# Designing a nanobody around an exposed phenylalanine

The most distinctive residue at this site is a phenylalanine, a large greasy ring sitting in the open among acidic side chains. It belongs to a SufE family protein from Actinomycetota, a family known for helping to build iron-sulfur clusters. The binder is a nanobody, a single antibody domain that reaches its target mainly through three loops, CDR1 to CDR3.

Every structure and every effect described here comes from a structure prediction model and how it scored the interface; nothing was measured, and whether any of these designs really binds is unknown.

Target: MNLRATEIAEDFNFLPEKDRLQLLLEFSENLPPLDPKYGEHPELLERVEECQSPVFIAVDGTADQIRLHFSAPQEAPTTRGFASVLHSALDGLSAQEILDTSDDFPSALGLDKLISPLRVRGMRGMLARIKRKTRELNS

Starting binder: QVQLQESGGGLVQAGGSLRLSCAASGSVSDSNRMTWYRQAPGKQREWVATMLSDGSVFYASSVEGRFTLSRDNAKNTVYLQMNSLKPEDTAVYYCNLRVGGVDYWGQGTQVTVSS

Residues are counted straight along each chain as shown, not by an antibody numbering scheme.

## The site around F14

The phenylalanine is the target's F14. Beside it lie the target's acids E7, E10 and D11, and further along come L15, D19, Q22, L23, E26 and F27. So a binder meets negative charge and greasy surface side by side.

In the starting design, the binder's R33, T35, W47 and T50 all packed against F14. R33 also formed a salt bridge with D11, and R98 in CDR3 formed one with E10. S31 hydrogen-bonded to E7, S56 to E26, and S53 to D11 through both side chain and backbone. L52 rested on D11, L15 and L23, while F58 covered L15, D19, Q22 and L23. One binder residue looked out of place: D54, a negative charge close to the target's E26.

## CDR3 and the leucine patch

The first mutant carried one swap, R98→S. What R98→S did, basically, was reduce predicted binding, so the starting design stayed the best. The arginine had held a salt bridge with the target's E10, and the model could not place the serine with confidence. The likely reason is charge: serine has none to offer an acid.

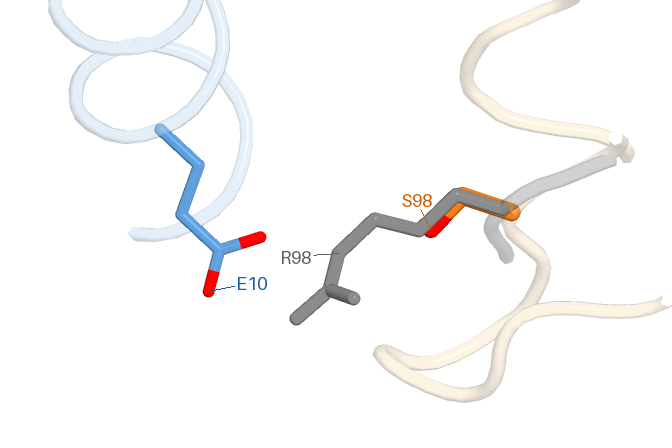
Close-up of R98→S laid onto the earlier design's pose, with the old side chain in gray, the new one in orange and the target's E10 in blue. The close-ups each come from a single predicted structure, whose polar contacts are dashed; the text follows the consensus of the predictions, so the two can differ.

The next mutant combined S56→L, F58→V and R98→Y. Against the best design so far, the trio likely lost on binding, by a wide margin, and was dropped. It gave up S56's hydrogen bond to E26, F58's cover over L15 and L23, and R98's salt bridge, with no reliable new contacts to show for them. Valine is much smaller than phenylalanine, which may have left the leucines less covered, but the three swaps can't be told apart.

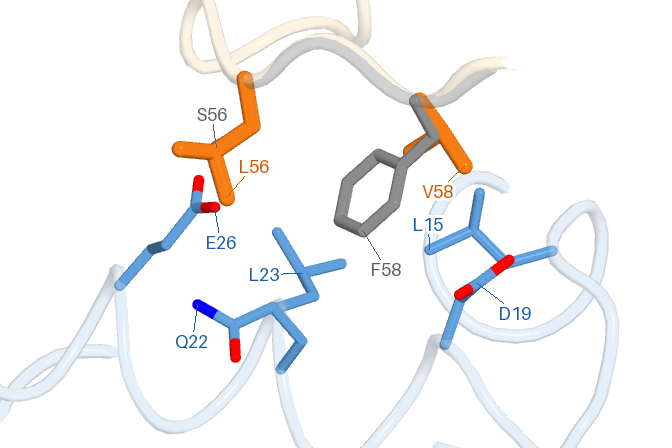
Close-up of S56→L and F58→V laid onto the earlier design's pose, with the target's L15, D19, Q22, L23 and E26.

Then came T35→N with L52→Y. Where these two were made, the binder's predicted affinity slipped a long way, and the starting design remained in front. T35 had packed on F14, and L52 on D11, L15 and L23; neither replacement settled into a trustworthy position. Both swaps put a more polar side chain against a greasy part of the target, a plausible cause, though the pair hides which mattered more.

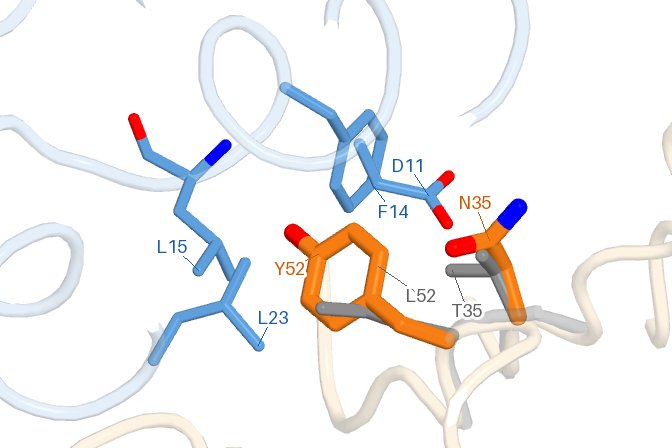
Close-up of T35→N and L52→Y laid onto the earlier design's pose, with the target's D11, F14, L15 and L23.

F58→N and R98→Y were tried together next. As a result of this pair, predicted affinity decreased sharply, and neither swap was kept. F58 had been spread over L15, D19, Q22 and L23, while R98 had paired with E10. Asparagine is small and polar, probably a poor substitute for a ring beside two leucines. The model gave no dependable view of either new side chain.

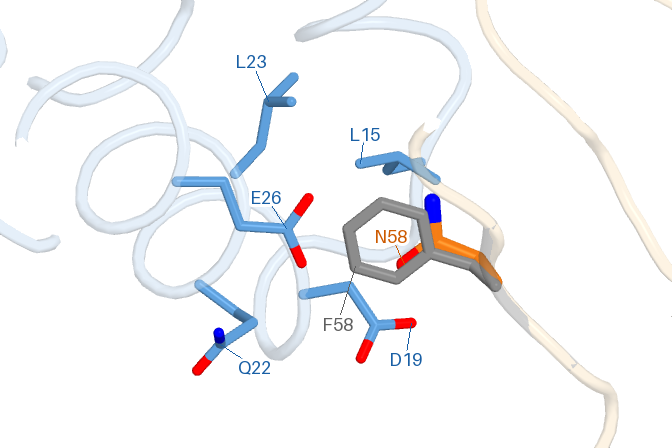
Close-up of F58→N laid onto the earlier design's pose, with the target's L15, D19, Q22, L23 and E26.

## CDR2 from F14 to E26

The following mutant changed three CDR2 positions: T50→L, L52→Y and S53→W. Scoring the three together suggested poorer binding to the target, and the starting design still led. Before the swaps, T50 touched F14, L52 sat on D11 and the two leucines, and S53 hydrogen-bonded to D11. Afterwards none of the three had a clear position, so the contacts don't say which swap did the harm.

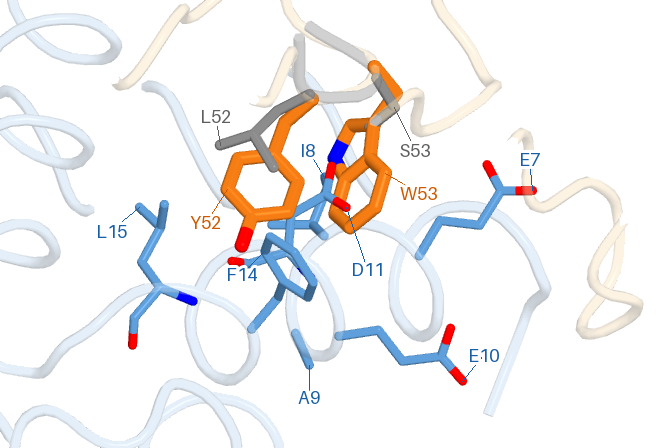
Close-up of L52→Y and S53→W laid onto the earlier design's pose, with the target's E7, I8, A9, E10, D11, F14 and L15.

Next, D54→T was paired with R98→G. Logged, with predicted affinity for the target: improved. This mutant became the best design so far, and both swaps were carried forward. D54 had held its negative charge near the target's E26; the new T54 packed on F27 instead. G98 made no steady contact, so the salt bridge to E10 was gone. Relief from the clash of like charges probably helped, since R98→S alone had been predicted to cost binding, but D54→T was never tested by itself.

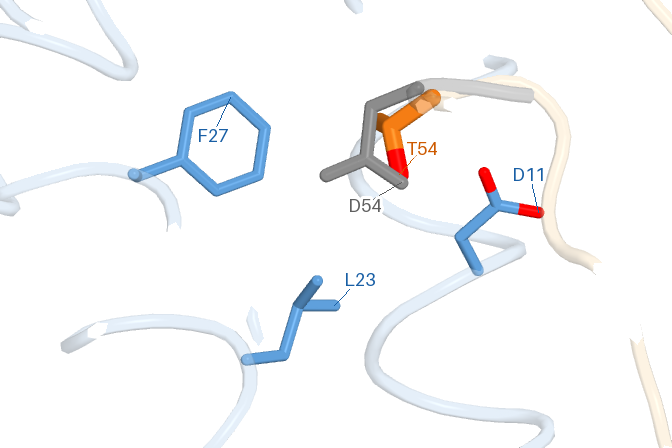
Close-up of D54→T, with the target's D11, L23 and F27.

On that new background came S31→L, S53→N and S56→T. What these three did, basically, was reduce predicted binding by a large amount, so all were discarded. The serines had hydrogen-bonded to E7, D11 and E26 respectively, and none of the replacements was placed reliably. Leucine's side chain cannot hydrogen-bond to E7, which may be part of the loss; the shares of the other two are unknown.

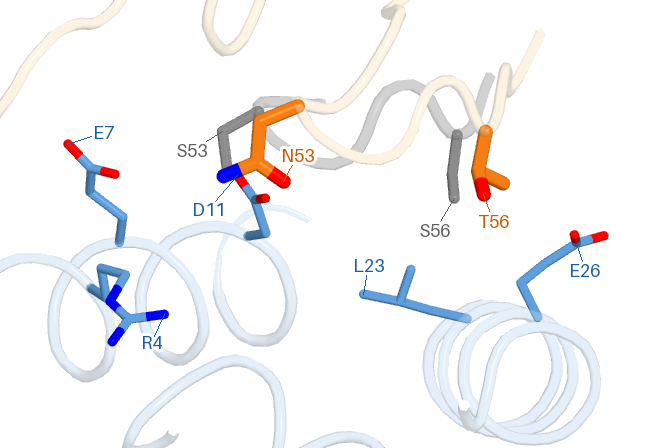
Close-up of S53→N and S56→T, with the target's R4, E7, D11, L23 and E26.

L52→I and S53→Y were swapped in together. Against the best design so far, this pair likely lost on binding, and heavily, leaving the lead unchanged. L52 had packed on D11, L15 and L23, and S53 had bonded to D11; the model was unsure of both new side chains. Isoleucine is as greasy as leucine but branches differently, so the fit against the target's leucines may have suffered. That is only a guess while S53→Y is also present.

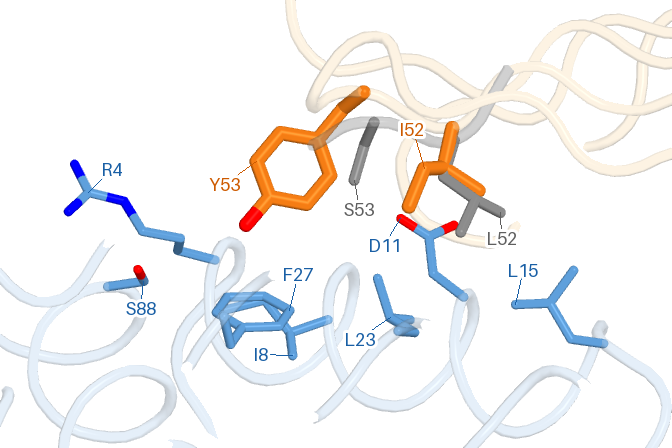
Close-up of L52→I and S53→Y, with the target's R4, I8, D11, L15, L23, F27 and S88.

The next pair was S56→N and F58→L. Where they were made, the binder's predicted affinity slipped badly, and neither was retained. S56 had bonded to E26, and F58 had covered L15, D19, Q22 and L23. Leucine is greasy but lacks the broad flat ring, which perhaps left less of that patch covered. No firm new contacts emerged to test the idea.

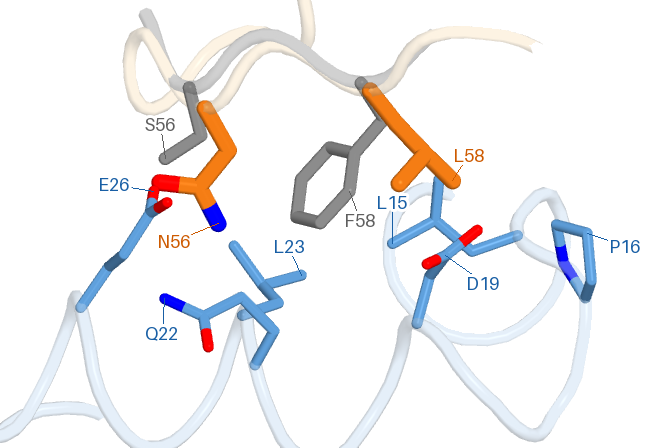
Close-up of S56→N and F58→L laid onto the earlier design's pose, with the target's L15, P16, D19, Q22, L23 and E26.

## R33, between the acids and the ring

R33→F was then combined with S56→Q. As a result of the two, predicted affinity decreased by a large margin, and the best design stood. R33 had done two jobs, pairing with D11 and packing on F14, while S56 bonded to E26. Phenylalanine could in principle meet the ring but carries no positive charge for the acids, a likely weakness. Neither new side chain had a position worth trusting.

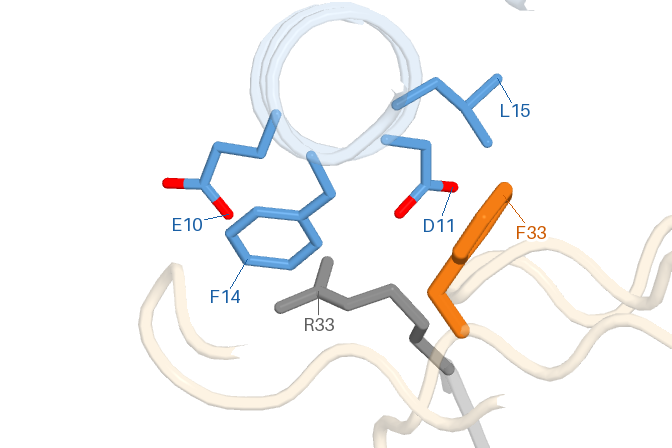
Close-up of R33→F, with the target's E10, D11, F14 and L15.

R33→F returned alongside L52→R and F58→L. Scoring the trio suggested much poorer binding to the target, and it went no further. In effect, a positive charge left position 33 and another arrived at 52, where leucine had packed on D11, L15 and L23. An arginine there might suit D11 but probably not the leucines. The new contacts were too uncertain to divide the blame.

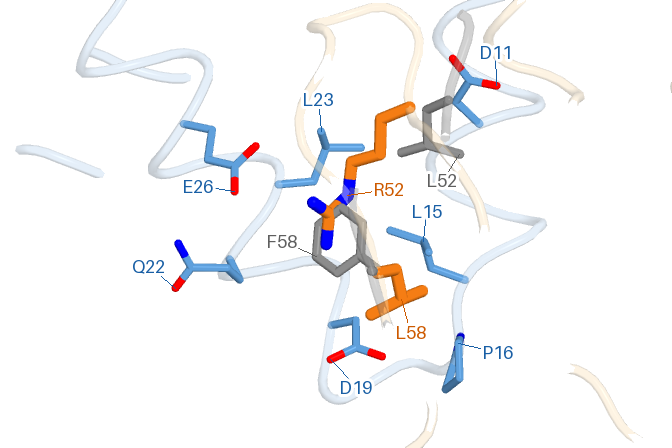
Close-up of L52→R and F58→L laid onto the earlier design's pose, with the target's D11, L15, P16, D19, Q22, L23 and E26.

Another mutant brought R33→Y, T54→I and F58→Y. Logged, with predicted affinity for the target: much worsened. The best design kept R33 on D11 and F14, T54 on F27, and F58 on its leucine patch. Tyrosine at 33, like phenylalanine before it, has no positive charge to give the acids, which could explain some of the drop. The model offered no clear picture of the three replacements.

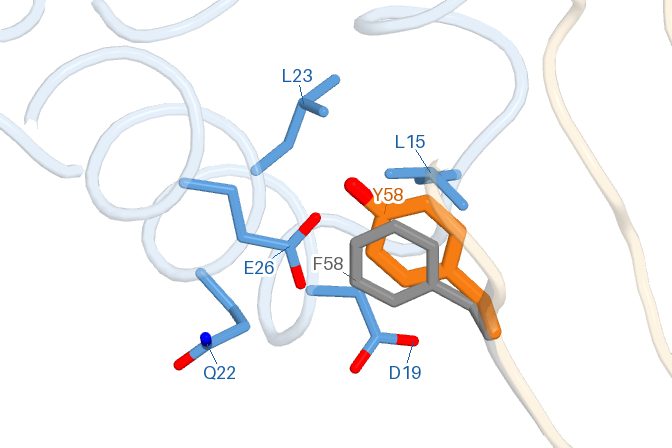
Close-up of F58→Y laid onto the earlier design's pose, with the target's L15, D19, Q22, L23 and E26.

## The CDR2 tip and E7

L52→P was tried alone. What L52→P did, basically, was reduce predicted binding severely, and here no other swap shares the blame. The leucine had packed on D11, L15 and L23; the proline had no well-defined place. Proline's rigid ring limits how the loop can bend, so it probably could not stand in for a flexible greasy chain. The best design was unchanged.

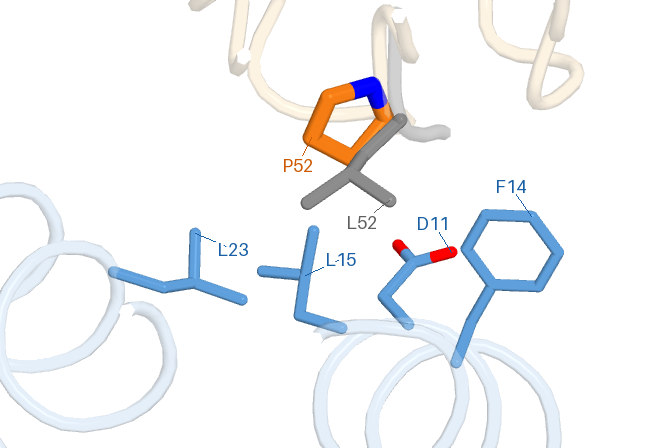
Close-up of L52→P, with the target's D11, F14, L15 and L23.

L52→Y, S53→I and S56→G followed as a trio. Against the best design so far, they likely lost on binding, again by a wide margin, and were set aside. The swaps removed L52's packing and the hydrogen bonds that S53 and S56 made to D11 and E26. Glycine has no side chain with which to reach E26, one possible cause among three. Where the new residues sat remained unclear.

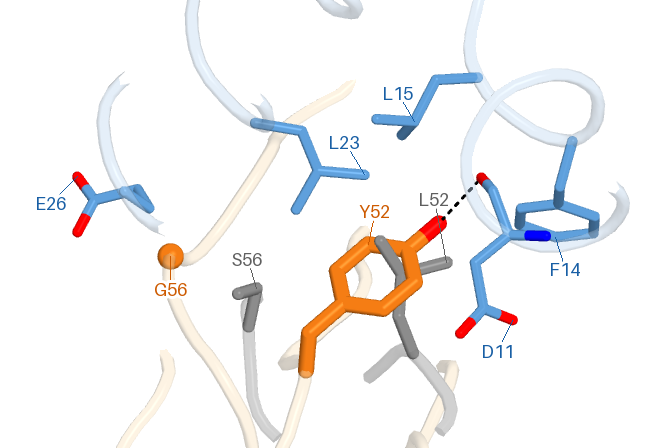
Close-up of L52→Y and S56→G, with the target's D11, F14, L15, L23 and E26.

Then S31→M, S53→Y and T54→S were made together. Where these three were made, the binder's predicted affinity climbed, and the mutant became the best design so far. Y53 packed on E7 and D11 and kept its backbone hydrogen bond to D11. S54 gave up T54's contact with F27 but gained a backbone hydrogen bond to D11. There were losses too: M31 had no steady contact in place of S31's bond to E7, and R33 lost its salt bridge with D11. The larger surface of Y53 may have outweighed them, though the trio doesn't prove it.

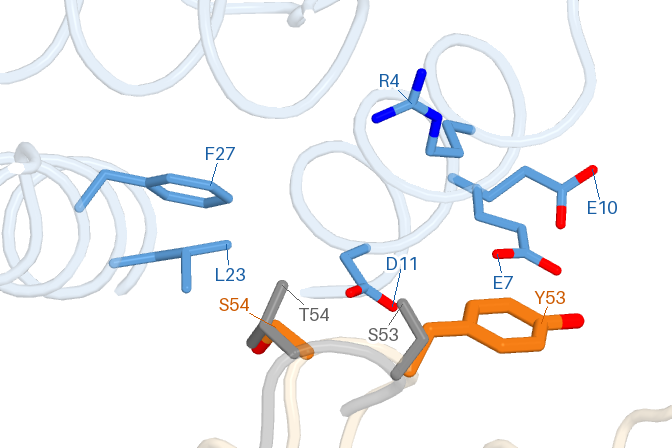
Close-up of S53→Y and T54→S, with the target's R4, E7, E10, D11, L23 and F27.

On that background, M31→S was made alone. As a result of M31→S, predicted affinity increased by a large amount, and the swap was kept. The methionine had touched nothing steadily; the serine hydrogen-bonded to the target's E7, as it had in the starting design. A small polar side chain probably suits an acid better than a greasy one, and this time the effect belongs to a single swap.

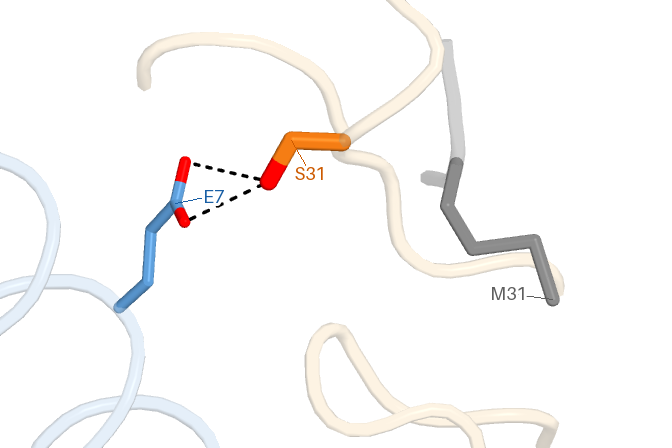
Close-up of M31→S, with the target's E7.

That mutant was the overall best, predicted to bind far better than the starting design. It differs from the start at three positions, Y53, S54 and G98, and the model placed its interface with confidence. R33 now formed its salt bridge with E10, the acid R98 had once held.

Final binder: QVQLQESGGGLVQAGGSLRLSCAASGSVSDSNRMTWYRQAPGKQREWVATMLYSGSVFYASSVEGRFTLSRDNAKNTVYLQMNSLKPEDTAVYYCNLGVGGVDYWGQGTQVTVSS

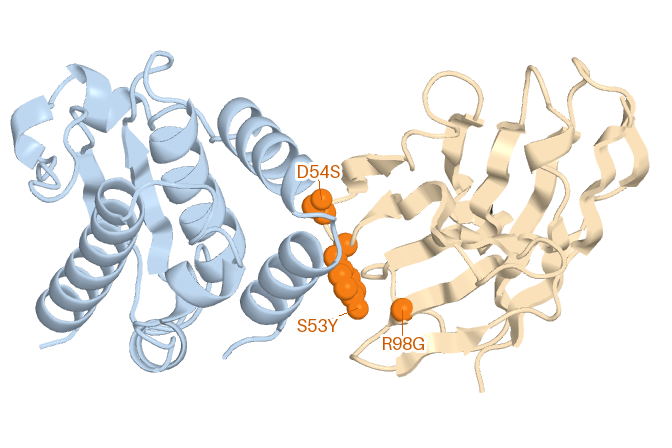
The whole final complex, with the target in pale blue, the binder in pale orange and the side chains that differ from the start shown as orange spheres.

## What this target wants from a binder

The predictions favor a greasy center with polar contacts around it. At position 52, keep leucine against L15 and L23: proline alone was predicted to do great harm, and tyrosine, isoleucine and arginine appeared only in losing combinations. At 58, phenylalanine looks best, since valine, asparagine, leucine and tyrosine all came with losses, though never alone.

Around F14, the predictions favor keeping arginine at 33, where it can pack on the ring and pair with a nearby acid. Phenylalanine and tyrosine there appeared only in mutants that fell far behind. T35, W47 and T50 complete the contact with F14; the first and last were each changed once, in losing groups, and W47 was never tested.

Toward the acids, small polar side chains are favored. Serine at 31 has the clearest support, having beaten methionine in a direct swap. Serine at 56 is the safer choice, as every replacement sat in a losing group. Tyrosine at 53 with serine at 54 looks favorable as a pair, yet tyrosine at 53 also appeared in a losing mutant with L52→I, so its neighbors seem to matter.

Finally, avoid negative charge near E26, a sensible rule that rests on a paired result. An arginine at 98 helped the starting design more than serine did, but the best design managed with glycine there.